An exposed phenylalanine, just ahead of a tail ending in three glycines, is the landmark of this site on the thiamine biosynthesis protein ThiS from Eubacteriales. The binder was a nanobody, numbered sequentially here rather than by an antibody scheme. Every structure and outcome below came from computational prediction, not measurement.

Target sequence: MRVIVNGREEILAEGLPLRDFIHSKGLVPEAYVFMLNDRVLARDELDRIFLKENDRLEILRFVGGG

Starting nanobody: QVQLVESGGGLVQAGGSLRLSCAASGRTSRIFQTGWFRQAPGKEREFVAAINLVDDSTYYADSVKGRFTISRDNAKNTVYLQMNSLKPEDTAVYYCAAKTVRNLGKLTEETADYWGQGTQVTVSS

Modelled complex:
Amino acid sequence: MRVIVNGREEILAEGLPLRDFIHSKGLVPEAYVFMLNDRVLARDELDRIFLKENDRLEILRFVGGG
Amino acid sequence: QVQLVESGGGLVQAGGSLRLSCAASGRTSRIFQTGWFRQAPGKEREFVAAINLVDDSTYYADSVKGRFTISRDNAKNTVYLQMNSLKPEDTAVYYCAAKTVRNLGKLTEETADYWGQGTQVTVSS
Repeated sequence: MRVIVNGREEILAEGLPLRDFIHSKGLVPEAYVFMLNDRVLARDELDRIFLKENDRLEILRFVGGG
Repeated sequence: QVQLVESGGGLVQAGGSLRLSCAASGRTSRIFQTGWFRQAPGKEREFVAAINLVDDSTYYADSVKGRFTISRDNAKNTVYLQMNSLKPEDTAVYYCAAKTVRNLGKLTEETADYWGQGTQVTVSS
């Protein structure tokens, strides 16, 4: 399936869980804000998200001291 | 585009409690943090508390730590401020404020994107 990640197309396995995608990229979820289709995702909902054809995922890095 | 509506203010005796609510409506999908500021008569508006909607982390002004608790209801786009052990110096108009992912730092008067109209809290001796 095709997903747009930070403006770039990626070809991913059908029904890929978002947690698995994040792990495959070596990302520590606590260091990022994730938006799926222009919606900010809460940390506790990452486990319930499955990527779909034409999803737009934005990965924003925390900058500076929070 | 986003409206914030505060409720729950009123008159209470010192030592009492109130719970403020901030309901968000409109295009709320990009909201990153929501919090509270307050302004007493003749003073500048000051930060009270904020909650990060991604990880539920919270932070407080020193003057309210241990007495106030900020929380949220995921399903209702609503943030609460539980105010316990109220003192006369807590008397102020309380404003809800929200910021979007446009700035990933802390909620400040300068980073807030949206403001409510305010709710009066009066604490009598």

The three binding loops shared the site. CDR1 met the target loop from D38 to V40, CDR2 reached R43 in a target helix, and CDR3 covered the target's strand residues M35 and L60, the landmark F62 and the tail. All substitutions were in the binder.

## Round 1

The first substitutions were R30S, I31T and L104Y. R30 had lain against target M35 and formed a salt bridge with D38, I31 had grazed target V40, and L104 had covered target L60 and F62.

The set's predicted standing was far below the starting design, and no reliable pose emerged. Losing the charge pair or crowding the hydrophobic patch could each have been responsible.

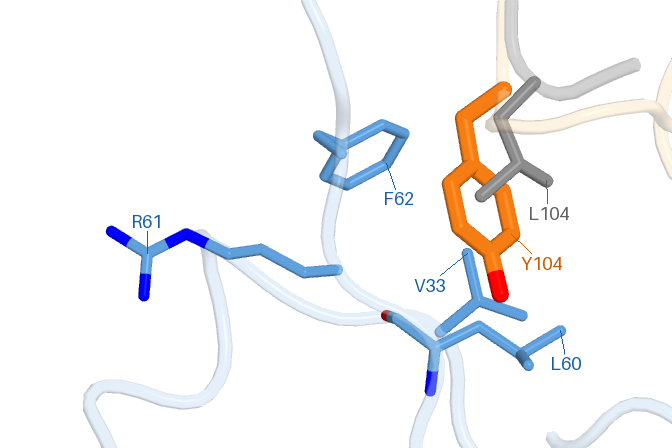
L104Y overlaid on the earlier pose near target L60 and F62, with the old side chain gray, the new one orange and target residues blue. Each close-up shows one of several predicted models, with close polar atoms joined by dashes; some don't hold up in repeat predictions, and the text doesn't count them.

## Round 2

Next came S29W and F32W. S29 had touched target R39 and hydrogen-bonded to the backbones of D38 and V40, while F32 had rested on target V33 and F62.

This binder was predicted to stick far worse than the starting design. The model could not place it with confidence, perhaps because two tryptophans overfilled a close-fitting loop.

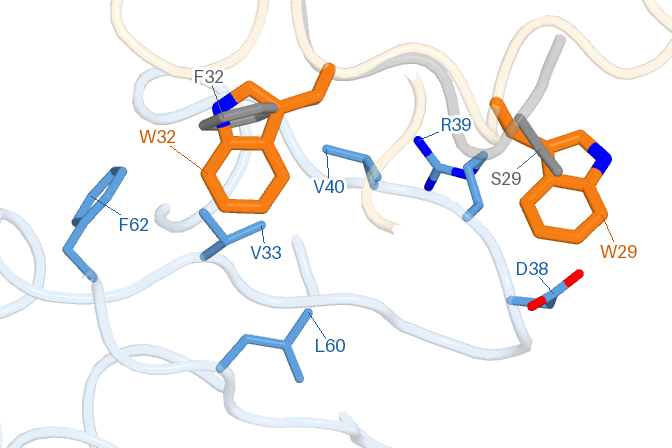
S29W and F32W overlaid on the earlier pose near target V33, R39 and F62.

## Round 3

F32Q was paired with V54W. Both old residues had touched target V33, F32 also met F62, and V54 shared a backbone hydrogen bond with target R43.

The variant was predicted to underperform the starting design badly, and its pose was uncertain. Polar glutamine may have suited the greasy surface poorly, or tryptophan may have been too large.

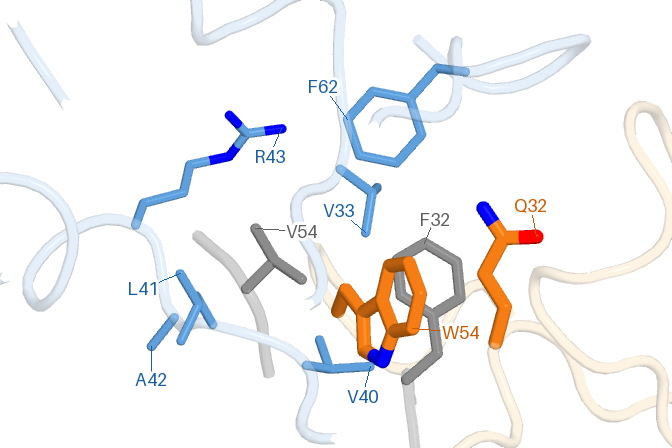
V54W and F32Q near target V33, R43 and F62.

## Round 4

This round combined S29G, R30P and D55N. S29 and R30 had held the target loop around D38, and D55 had brushed target R43.

Much looser binding was expected, again without a dependable pose. Proline cannot form the salt bridge and restricts the backbone, which made it a plausible but unproven culprit.

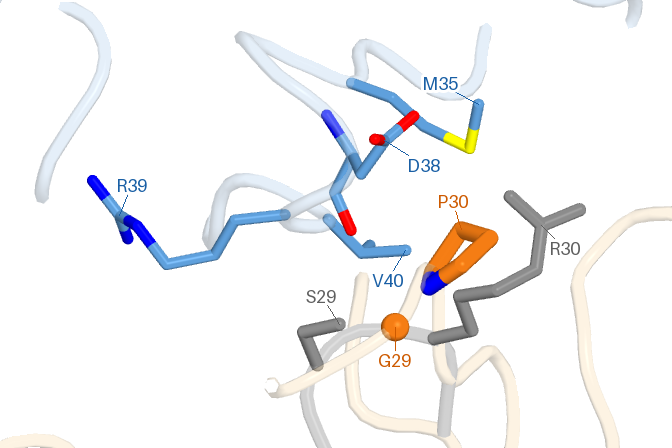
R30P and S29G near target M35, D38 and V40.

## Round 5

S29Y, D55Y and L104Y replaced residues lying at the target's D38 loop, at its R43, and over its L60 and F62, respectively.

The trio's computed standing fell far short of the starting design. With no trustworthy pose, excess bulk was only a guess at the cause.

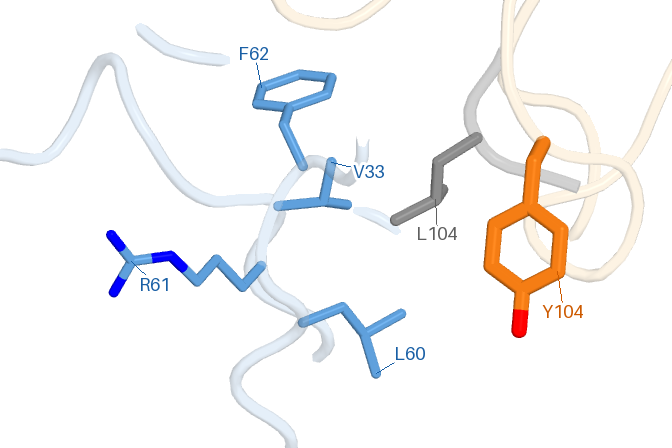
L104Y overlaid on the earlier pose near target V33, L60 and F62.

## Round 6

L53Y and V54I altered CDR2. L53 had grazed target A42, and V54 had touched target V33 and bonded to the R43 backbone.

This binder was predicted to stick about as well as the starting design, which was retained. Y53 still only grazed A42, while I54 kept valine's contacts and added packing against R43. Isoleucine, branched like valine, apparently fitted here.

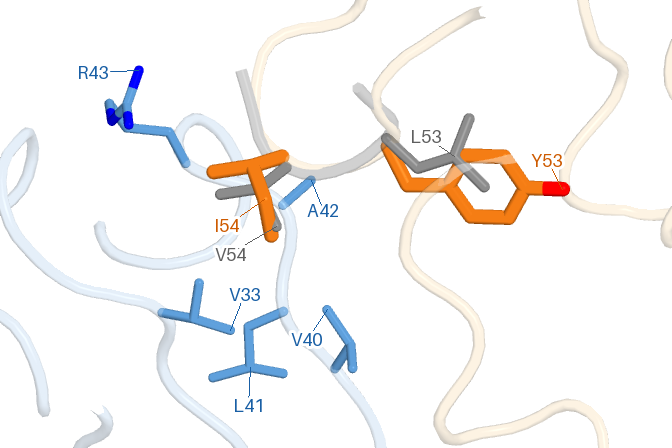
V54I and L53Y near target V33, A42 and R43.

## Round 7

S29G and L53Y were joined by N103Y. S29 had bonded to target D38 and V40 and touched R39, L53 had skimmed target A42, and N103 had no lasting contact.

The variant was predicted to outperform the starting design and became the best design so far. G29 kept only the backbone bond to V40, Y53 still skimmed A42, and Y103 made no regular contact. Binder D56 also came near target D44, a pairing of like charges. These contacts did not explain the gain, though serine's hydroxyl seemed dispensable.

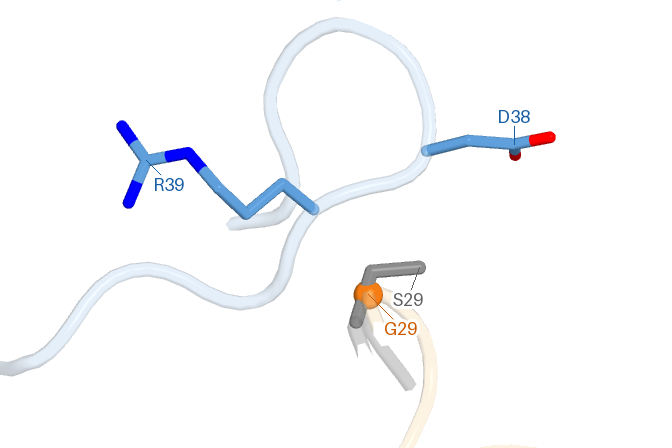
S29G beside target D38 and R39.

## Round 8

The substitutions were F32L, N52L and E109V. Of the old residues, only F32 had steadily touched the target, at V33 and F62.

Tighter binding was expected, and all three were carried forward. L32 touched V33 alone, and L52 and V109 had no consistent contacts. Elsewhere, binder Y53 settled onto target V40 and A42, binder Y59 reached target G65, and binder D56 was no longer close to target D44. A small reseating of the loops may explain the gain.

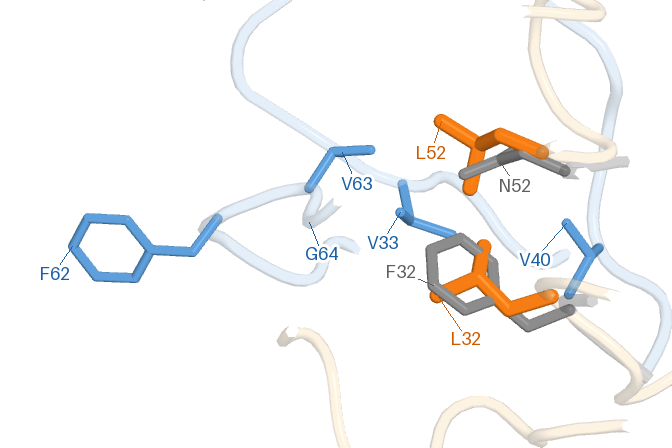
F32L and N52L near target V33, V40 and F62.

## Round 9

D56G and K99Q removed two charges, neither in steady contact with the target.

The pair's predicted standing was far above the best design so far, and both were kept. Neither new residue made a lasting contact, but binder Q33 gained a hydrogen bond to the backbone of target G66. The effect was probably indirect: glycine may have relaxed CDR2, or losing a charge may have helped the loops settle.

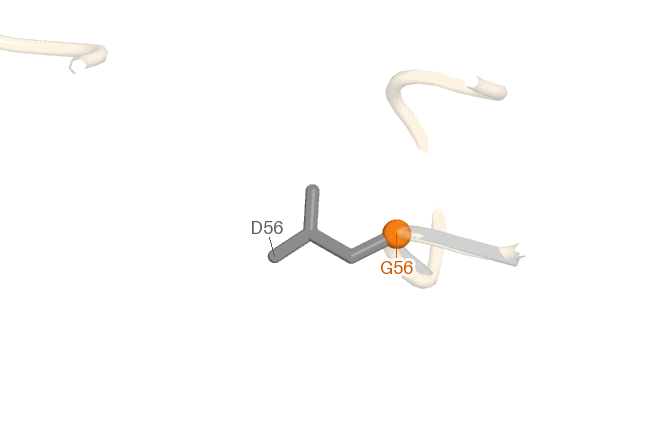
D56G, with no target residue close enough to be drawn.

## Round 10

Q33A, L52N and Y53L came next. Q33 had touched target G65 and bonded to G66, L52 by now rested on target F62, and Y53 covered target V40 and A42.

This binder was predicted to stick far worse than the best design so far. A33 lost the tail, N52 only brushed F62, and L53 only brushed A42. Three holds weakened together, so none could be singled out.

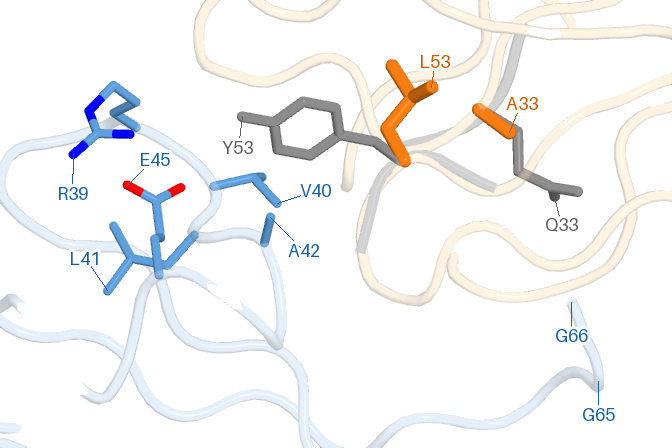
Y53L and Q33A near target V40, A42, G65 and G66.

## Round 11

This round tried G29K, V54I and Y59K. G29 had bonded to the target's V40 backbone, V54 had bonded to and packed against its R43, and Y59 had lain on its G65 and G66.

The variant was predicted to underperform the best design so far by a wide margin. K29 added contacts with D38 and R39, I54 behaved like valine, and K59 bonded to G66 but left G65. Binder Q33 lost the tail. Since isoleucine had been tolerated in round 6, the lysines were likelier causes.

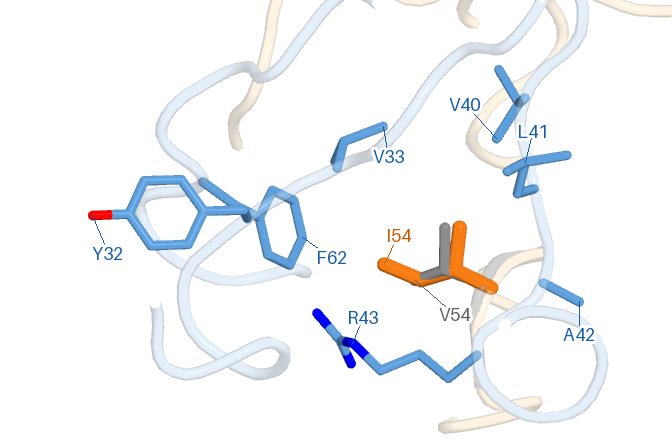
V54I near target V33, A42 and R43.

## Round 12

L52V and V101F resized two hydrophobic residues. L52 had touched target F62, and V101 had sat on target M35 and L60.

Far looser binding was expected. V52 still met F62, and F101 added target V33, V40 and E58. However, binder Q33 lost the tail, and binder D55 lost a salt bridge it had acquired with target R43. The ring may have propped the surfaces apart despite touching more residues.

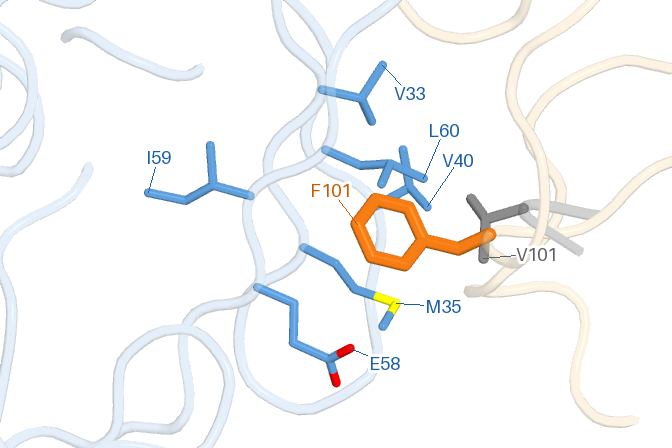
V101F among target V33, M35, V40, E58 and L60.

## Round 13

The set was G29R, G105N and L107Y. G29 and L107 had made backbone bonds to target V40 and G66, respectively, and G105 had skimmed target G64 and G65.

Its computed standing was far below the best design so far. The nanobody adopted a different pose, with R29 and N105 out of steady contact and Y107 grazing target R56. The larger side chains may not have fitted where the backbones had approached closely.

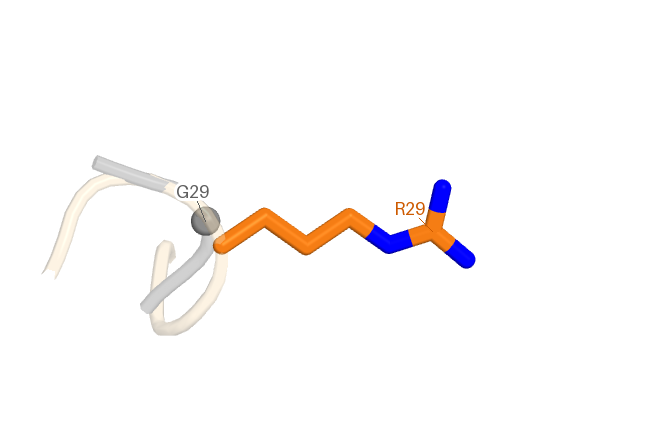
G29R, with the old binder overlaid on the new pose and no target residue close enough to be drawn.

## Round 14

Q33S, L52M and V101M changed the residues holding the target's tail, its F62, and its M35 and L60, respectively.

This binder was predicted to stick much less well than the best design so far. M52 kept F62 and M101 spread onto target V33 and V40, but S33 lost the tail and binder R30 stopped packing against target D38. Serine was probably too short to replace glutamine, and methionine's extra reach did not rescue the set.

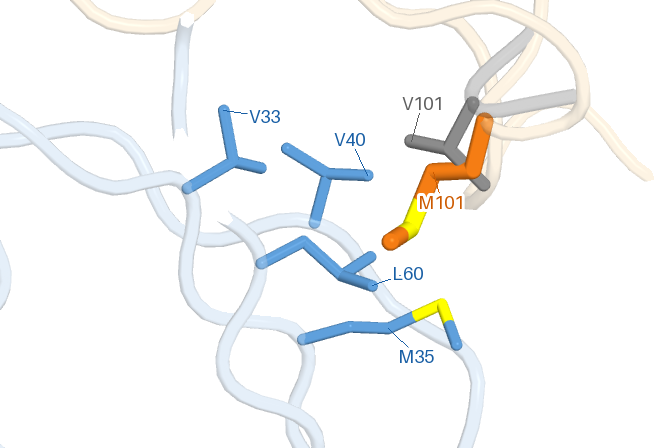
V101M among target V33, M35, V40 and L60.

## Round 15

G29I and L107F replaced two residues whose backbones had bonded to target V40 and G66, respectively.

The variant was predicted to underperform the best design so far heavily. I29 kept its bond and touched target R39, while F107 bonded to G65 instead. Binder Q33 moved to target F62 and G64, binder Y59 left G66, and binder L32 gained V40. The tail seemed to have slipped into a less favorable position.

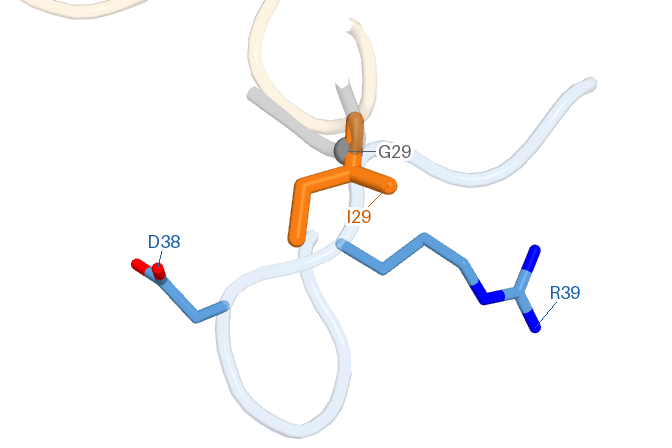
G29I beside target D38 and R39.

## Round 16

Y53L and Y103N restored two starting residues. Y53 had covered target V40 and A42, while Y103 had no regular contact.

Much looser binding was expected. L53 kept V40 but lost A42, and N103 remained out of steady contact. Tyrosine's broad ring may have mattered once CDR2 had settled, although an indirect role for Y103 was equally possible.

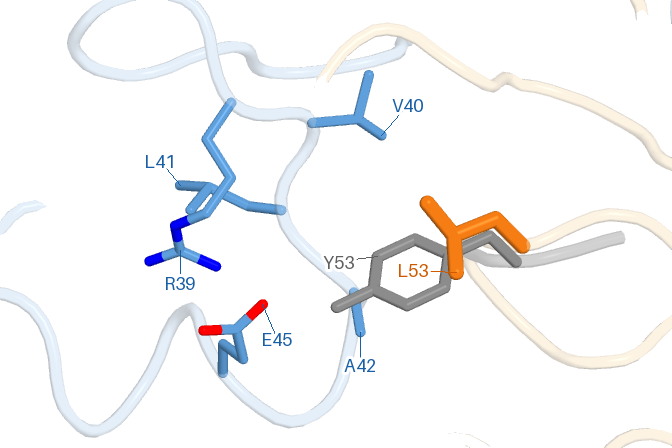
Y53L near target V40, L41 and A42.

## Round 17

Y53K, V101I and L107R were combined. Y53 had lain on target V40 and A42, V101 on target M35 and L60, and L107 had bonded to target G66.

The set's predicted standing was far beneath the best design so far. In an altered pose, K53 had no lasting contact, I101 kept only M35, and R107 lay against target R56, another positive charge. Replacing two uncharged interface residues with charged ones may have unseated the binder.

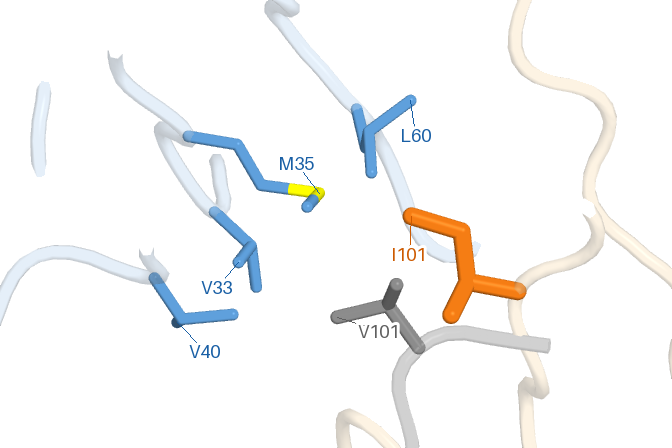
V101I near target V33, M35, V40 and L60.

## Round 18

The substitutions were V54S, D55G and Y59F. V54 had held target R43 through packing and a backbone bond, D55 had formed a salt bridge with it, and Y59 had covered target G65 and G66.

This binder was predicted to stick far worse than the best design so far. S54 bonded to the target's L41 backbone instead, G55 merely grazed R43, and F59 shifted to G64 and G65. Binder Q33 switched its bond to G65, binder K106 gained G65, and binder Y53 gained L41. These contacts apparently could not replace the grip on R43 and G66.

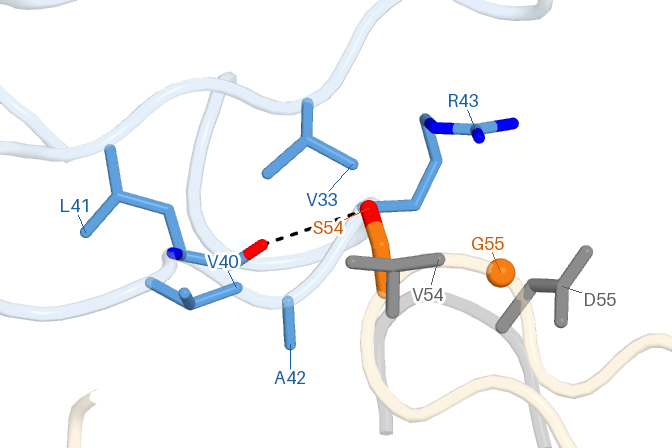
V54S and D55G near target V40, L41 and R43.

## What the target wants

The overall best came from round 9 and carried S29G, F32L, N52L, L53Y, D56G, K99Q, N103Y and E109V. It was predicted to bind far better than the start, with a confidently modelled interface.

Final nanobody: QVQLVESGGGLVQAGGSLRLSCAASGRTGRILQTGWFRQAPGKEREFVAAILYVDGSTYYADSVKGRFTISRDNAKNTVYLQMNSLKPEDTAVYYCAAQTVRYLGKLTVETADYWGQGTQVTVSS

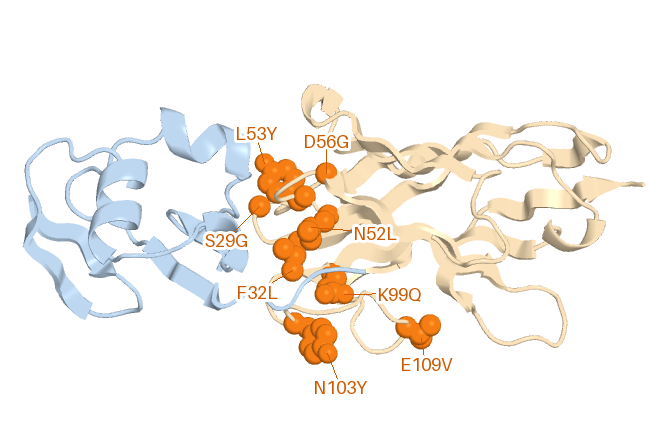
The final complex, with the target pale blue, the binder pale orange and side chains differing from the start as orange spheres.

The predictions favored modest hydrophobic side chains over the target's V33, M35, L60 and F62, supplied by binder L32, L52, V101 and L104, with Y53 across target V40 and A42. Around this patch, they favored binder R30 opposite target D38, and binder V54 and D55 against target R43. Glycine sufficed at binder position 29, where the backbone bonded to target V40.

The target's glycine tail offers mainly backbone, and the favored design held it with a hydrogen bond from binder Q33, a backbone bond from L107, and packing from Y59 and K106. That Q33 bond to G66 appeared with the largest gain and vanished in many later losses.

The predictions argued against enlarging binder positions 29, 101, 104 or 107, shortening Q33, or giving up either salt bridge. Because substitutions always came in groups, these preferences remain inferences, but extra contacts repeatedly failed to help when the hold on the tail was disturbed.